Q: The target is an acyl-CoA thioesterase from Micrococcus.

Target sequence: MSTAHDPAPFETELQLRWSDQDAYGHVNNGRLVTLAEEARVRALAEWADPFTPGSGALVVRTLHLEYLRPVHYAPALTARVWVSRIGTTSFVLQHALIQDGAVAVTAEALMVHLTADMSATAPLSPTLREAFEAVHRPGVSAAQNL

Starting minibinder sequence: SEREKKLLEEELEVLEEMLEAVENGAEPSVLLGYEFRMDDIEFEAEEYPEVHKLYEKSHAVMSAREEKEVQAKKLREAIEEVKELLAQ

A: All structures and binding effects here come from computation, and none is a measurement.

Q: Is predicted binding lower or higher after the binder substitutions P28N and F43I?

A: Lower, so the starting design remains the reference, the best so far. N28 sits more snugly against target S119 than proline does. On the same helix, the binder's second, I43 keeps phenylalanine's contacts with target R85 and L110 but loses G87 and S90. That lost coverage may matter, though neither substitution is isolated.

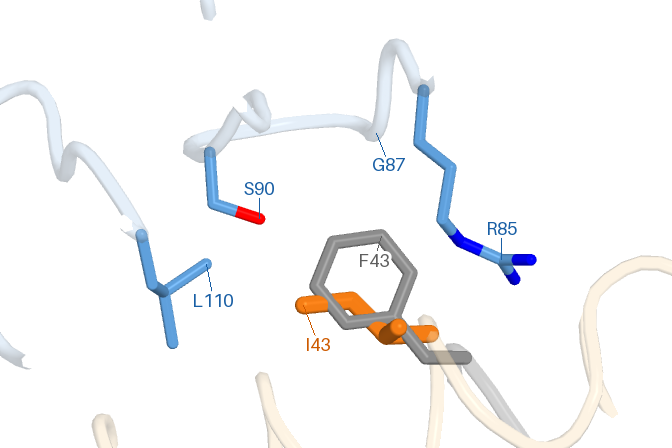
F43I beside target R85, G87, S90 and L110, with the old side chain gray, the new one orange and target residues blue. Each close-up shows one of several predicted models, with close polar atoms joined by dashes; the description keeps to bonds found in a majority of the models.

Q: Does S63F, in the third helix, damage the predicted interface?

A: Yes, binding likely suffers badly. The small serine just grazes target A120 and T121, and phenylalanine leaves no reliable pose. The ring may be too bulky beside this target loop.

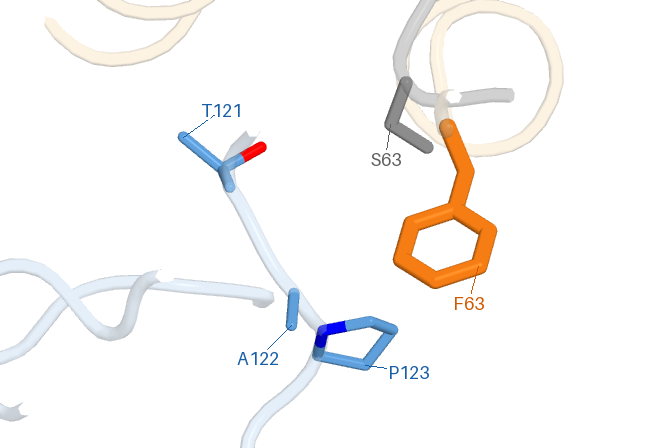
S63F near target T121, A122 and P123.

Q: Would you expect F36W to loosen the binder's hold?

A: Yes, it loosens in the model. F36, in the second helix, lies against target R61, V112, L114 and T121. Tryptophan retains only R61, including a backbone hydrogen bond, suggesting that its larger ring fits this partly hydrophobic patch poorly.

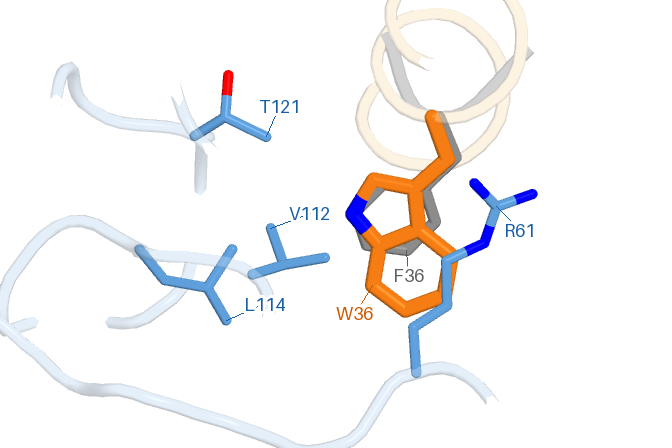
F36W with target R61, V112, L114 and T121.

Q: Does combining F43I and S63F leave predicted binding unchanged?

A: No, it falls steeply, with no dependable pose to inspect. S63F does that alone, so this step says little about I43.

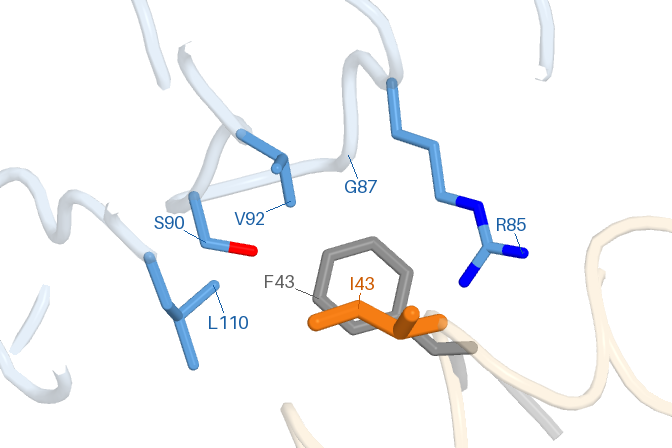
F43I with target R85, G87, S90, V92 and L110.

Q: Is predicted binding lower or higher with D39N and R65I?

A: Neither; it is essentially the same, and the reference stays. N39, in the second helix, preserves aspartate's hydrogen bond to target T89 and adds contact with V112. In a binder loop, I65 gives up arginine's backbone hydrogen bond to target S119 and its packing on A120. Elsewhere, binder E56 gains a hydrogen bond to target T88, while binder F36 loses one to target R61. These and other shifts may cancel out.

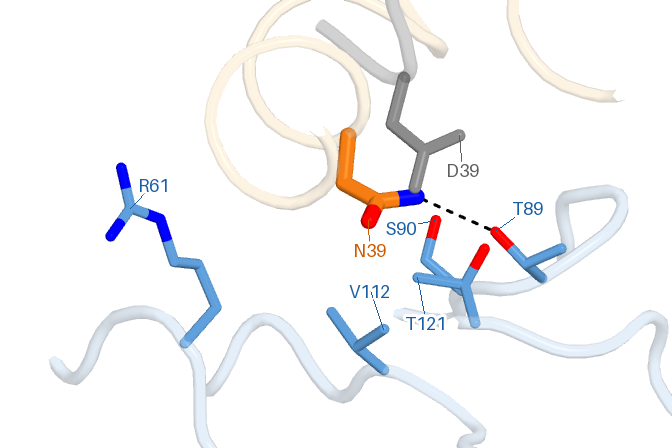
D39N among target R61, T89, S90, V112 and T121.

Q: Does R65S harm the interface?

A: Yes, binding likely suffers greatly, and the pose becomes uncertain. Arginine's hydrogen bond to target S119 cannot be the whole explanation, since the I65 variant manages without it. Side-chain bulk may matter, or N39 may compensate in that variant.

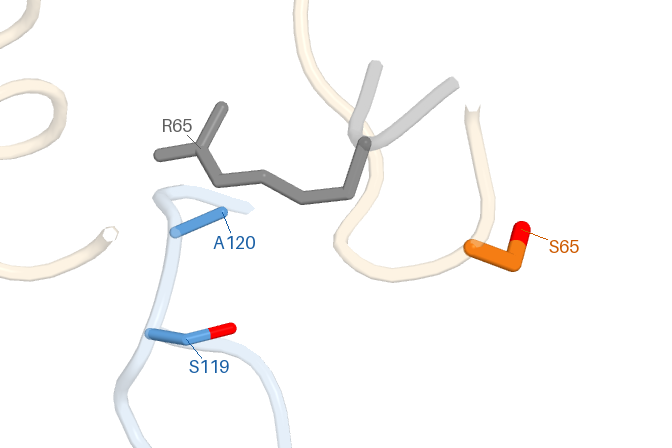
R65S near target S119 and A120, with the variant laid onto the earlier design's pose.

Q: Would you expect F43M to weaken the hold?

A: No, the predicted hold is about the same, and the reference keeps F43. Methionine maintains the packing and backbone hydrogen bond with target R85 but loses G87, S90 and L110. The ring's wider coverage therefore seems dispensable, which weakens that explanation for the first step.

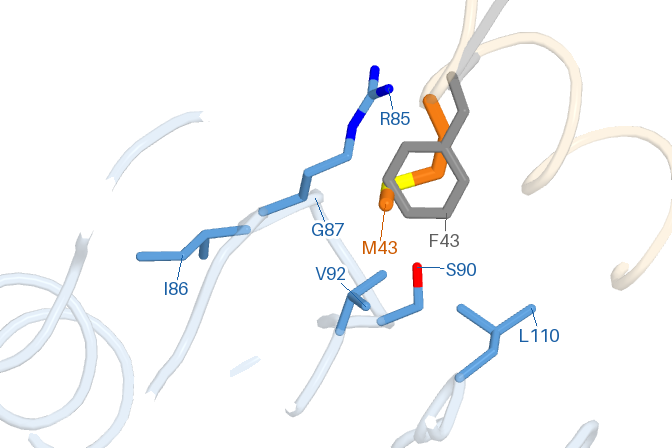
F43M with target R85, I86, G87, S90, V92 and L110.

Q: Does D39H leave computed binding as it is?

A: No, it drops sharply, and the binder has no convincing placement. Aspartate and asparagine are similar in size, and both hydrogen-bond to target T89. Histidine's larger ring may not fit that geometry.

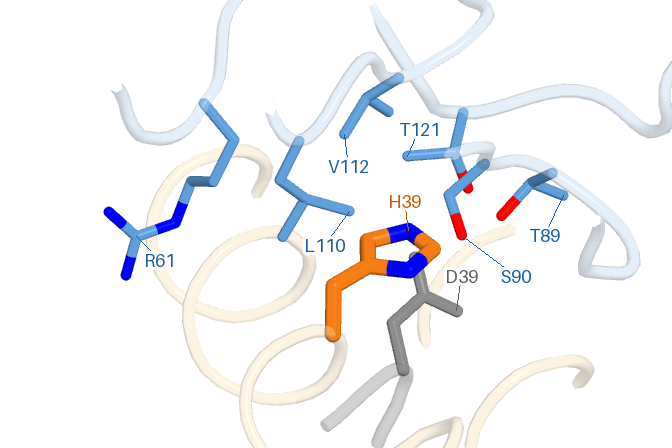
D39H among target R61, T89, S90, L110, V112 and T121.

Q: Is predicted binding lower or higher after E35R?

A: Much lower, with no trustworthy pose. E35, in the second helix, rests on target A120 and T121 and hydrogen-bonds to T121, including its backbone. Arginine is longer and donates hydrogen bonds where glutamate accepts them, so it probably cannot reproduce this arrangement.

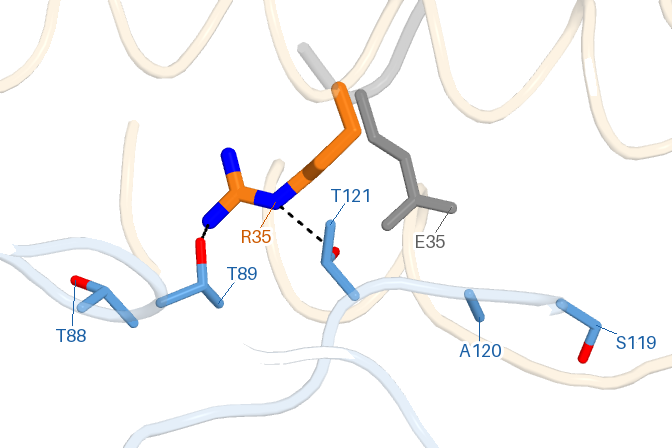
E35R near target T88, T89, S119, A120 and T121.

Q: Do P28N and H59Q together damage the interface?

A: No, they likely benefit binding, and this design becomes the reference. N28 again fits more closely against target S119. Q59, in the third helix, preserves histidine's packing on target T89 and hydrogen bond to T121. A flexible amide may suit those threonines better, but the credit cannot be divided, and N28 also appears in the weaker first variant.

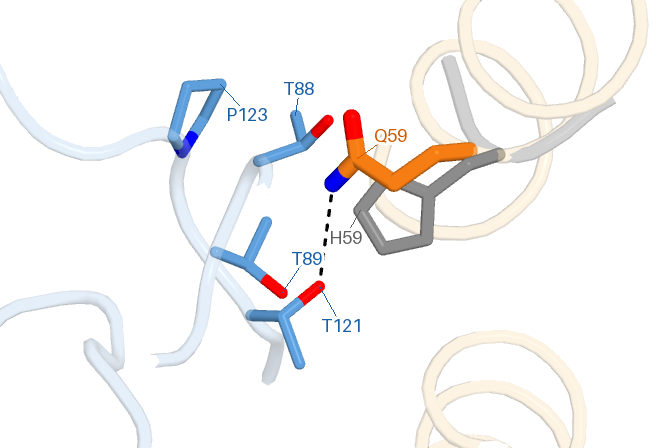
H59Q with target T88, T89, T121 and P123.

Q: Would you expect E35I to loosen the hold?

A: Yes, the predicted hold is far weaker, and the pose is unresolved. Isoleucine's side chain cannot hydrogen-bond to target T121. Together with the arginine result, this suggests a need for glutamate's reach and accepting oxygens.

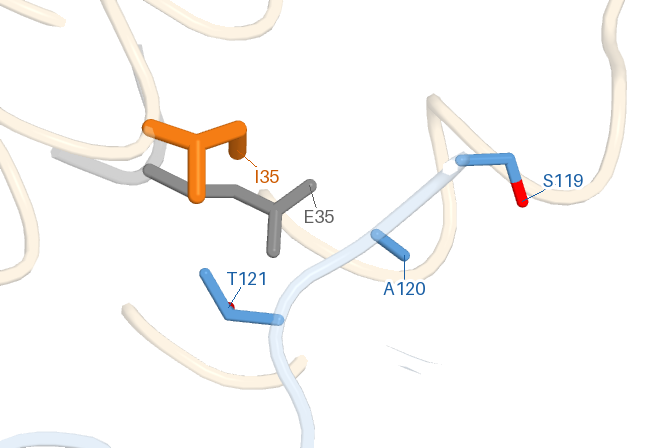
E35I beside target S119, A120 and T121.

Q: Does L32F leave predicted binding unchanged?

A: No, it goes down a long way. In the reference, this second-helix leucine packs on target A120. Phenylalanine also reaches L114, S119 and T121, but its neighbors pay: binder E35 loses target A120, F36 loses T121, and D39 loses its hydrogen bond to T89. The ring may wedge the helix out of position.

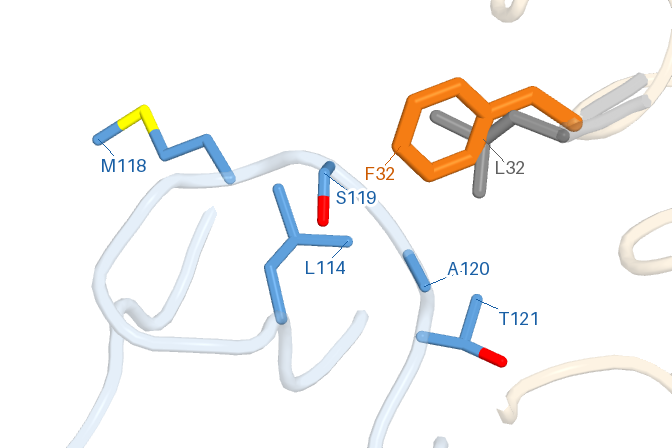
L32F with target L114, M118, S119, A120 and T121.

Q: Is predicted binding lower or higher with S63F on this reference?

A: Far lower. This time the ring finds a place against target T89 and P123, while binder E35 loses its packing on target A120. Making room for the ring seems to disturb the existing fit.

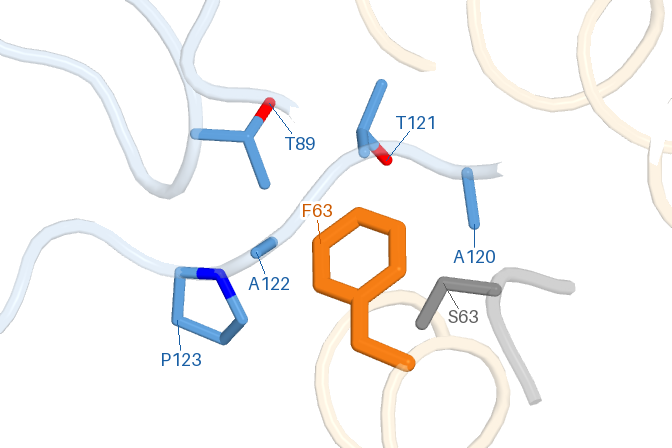
S63F with target T89, A120, T121, A122 and P123.

Q: Do F43I and E56L damage the interface?

A: No, binding likely improves, and both enter the reference. I43 keeps target R85 while giving up G87 and L110. In the third helix, L56 packs against target T88, which glutamate only brushes, and binder E42 gains a salt bridge to target R85. Leucine may suit threonine's methyl group, and the smaller I43 may leave room for the salt bridge, but their effects are not separated.

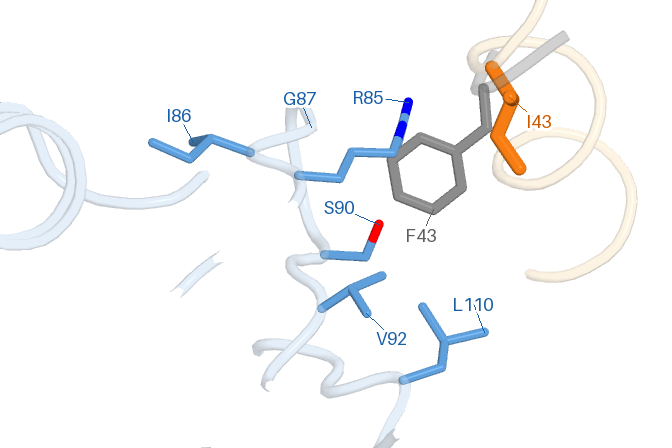
F43I near target R85, I86, G87, S90, V92 and L110.

Q: Would you expect S63F to loosen the hold now?

A: Yes, severely in the prediction, with no settled pose. Serine still lies at the edge of target A120 and T121, and the other substitutions apparently make no room for a ring.

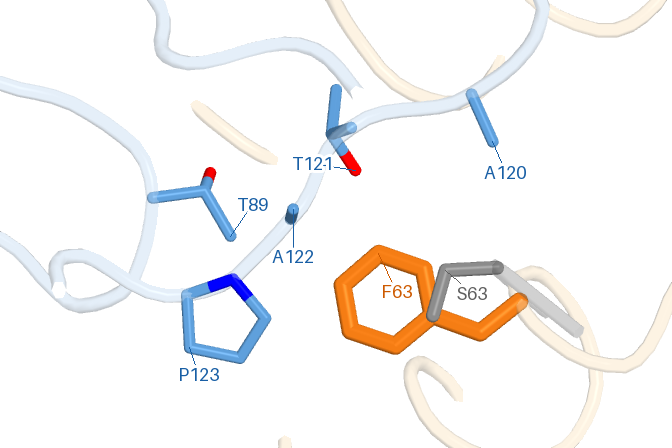
S63F beside target T89, A120, T121, A122 and P123.

Q: Do R3E and Y55F leave predicted binding unchanged?

A: No, it falls greatly. Position 3, in the first helix, has no lasting target contact with either residue. In the third helix, F55 loses tyrosine's light touch on target T88, and binder E42 loses its packing and hydrogen bonds there. The tyrosine hydroxyl may help organize this polar site, though the charge reversal at position 3 could also contribute.

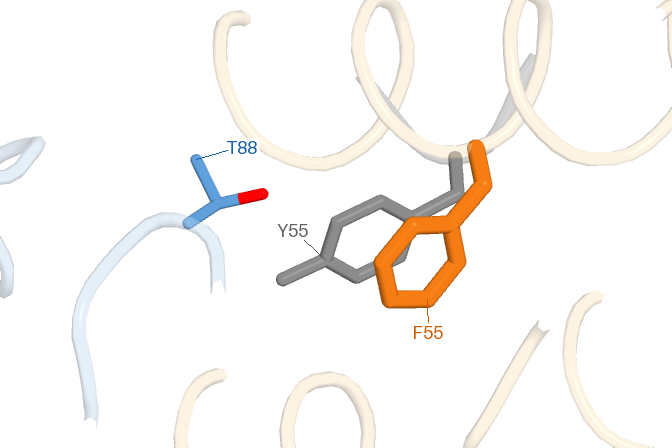
Y55F near target T88.

Q: Is predicted binding lower or higher with E11M and S63F?

A: Much lower. Position 11, in the first helix, makes no consistent target contact before or after, while F63 presses on target T121 and P123. Given its earlier results, S63F is the likelier cause.

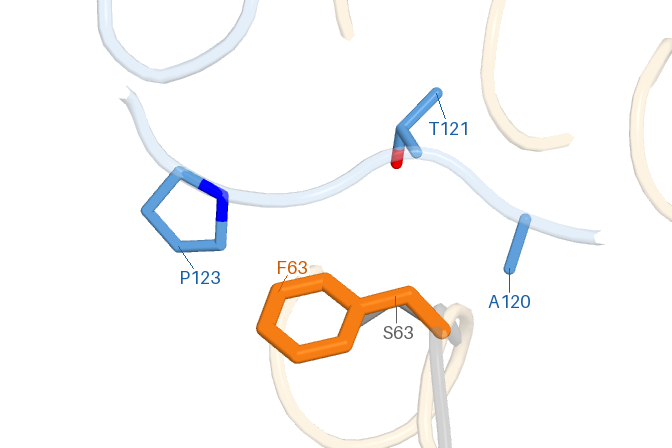
S63F with target A120, T121 and P123.

Q: Does E11M alone damage the interface?

A: No, it likely benefits binding and joins the reference, which also points to S63F in the previous step. Neither glutamate nor methionine touches the target steadily, so the contacts do not explain the gain.

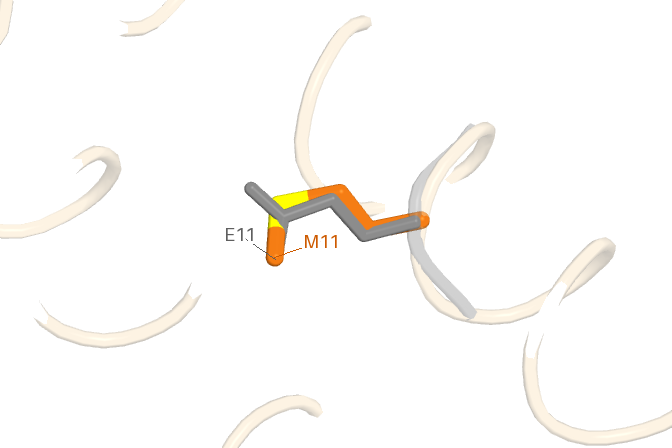
E11M, with no target residue close enough to be drawn.

Q: Which design is best overall?

A: The one carrying E11M, P28N, F43I, E56L and H59Q. Its predicted binding is far better than the starting design's, and its interface is modelled with confidence.

Final sequence: SEREKKLLEEMLEVLEEMLEAVENGAENSVLLGYEFRMDDIEIEAEEYPEVHKLYLKSQAVMSAREEKEVQAKKLREAIEEVKELLAQ

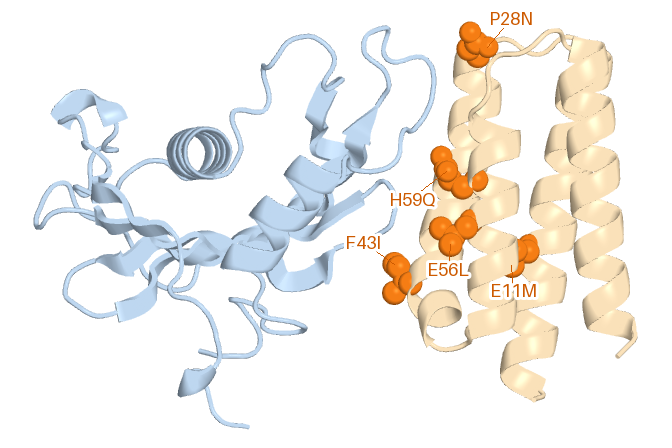
The whole final complex, with the target pale blue, the binder pale orange and side chains that differ from the start as orange spheres.

Q: What does this target want from a binder?

A: The predictions favor closely fitted polar groups along two target loops. Target T121 takes hydrogen bonds from binder E35 and Q59, T88 from E42, T89 from a short polar residue at binder position 39, and the S119 backbone from R65. On the target's strands, R61 and R85 pair with acidic side chains: binder D40 for the former, E42 and E46 for the latter.

They also favor moderate bulk for packing: binder L32 on target A120, F36 on R61, V112 and T121, and Y55 and L56 on T88. Binder position 43 accepts several hydrophobic residues against target R85. Binder N28, Q59, I43 and L56 gain support only in pairs, and M11 helps for reasons unknown.

The predictions argue against larger rings at binder positions 32, 36 and 39, phenylalanine at 63, arginine or isoleucine at 35, serine at 65, and the R3E and Y55F pair. Extra contact appears to be a poor trade when it displaces the hydrogen bonds and packing around the target's threonines.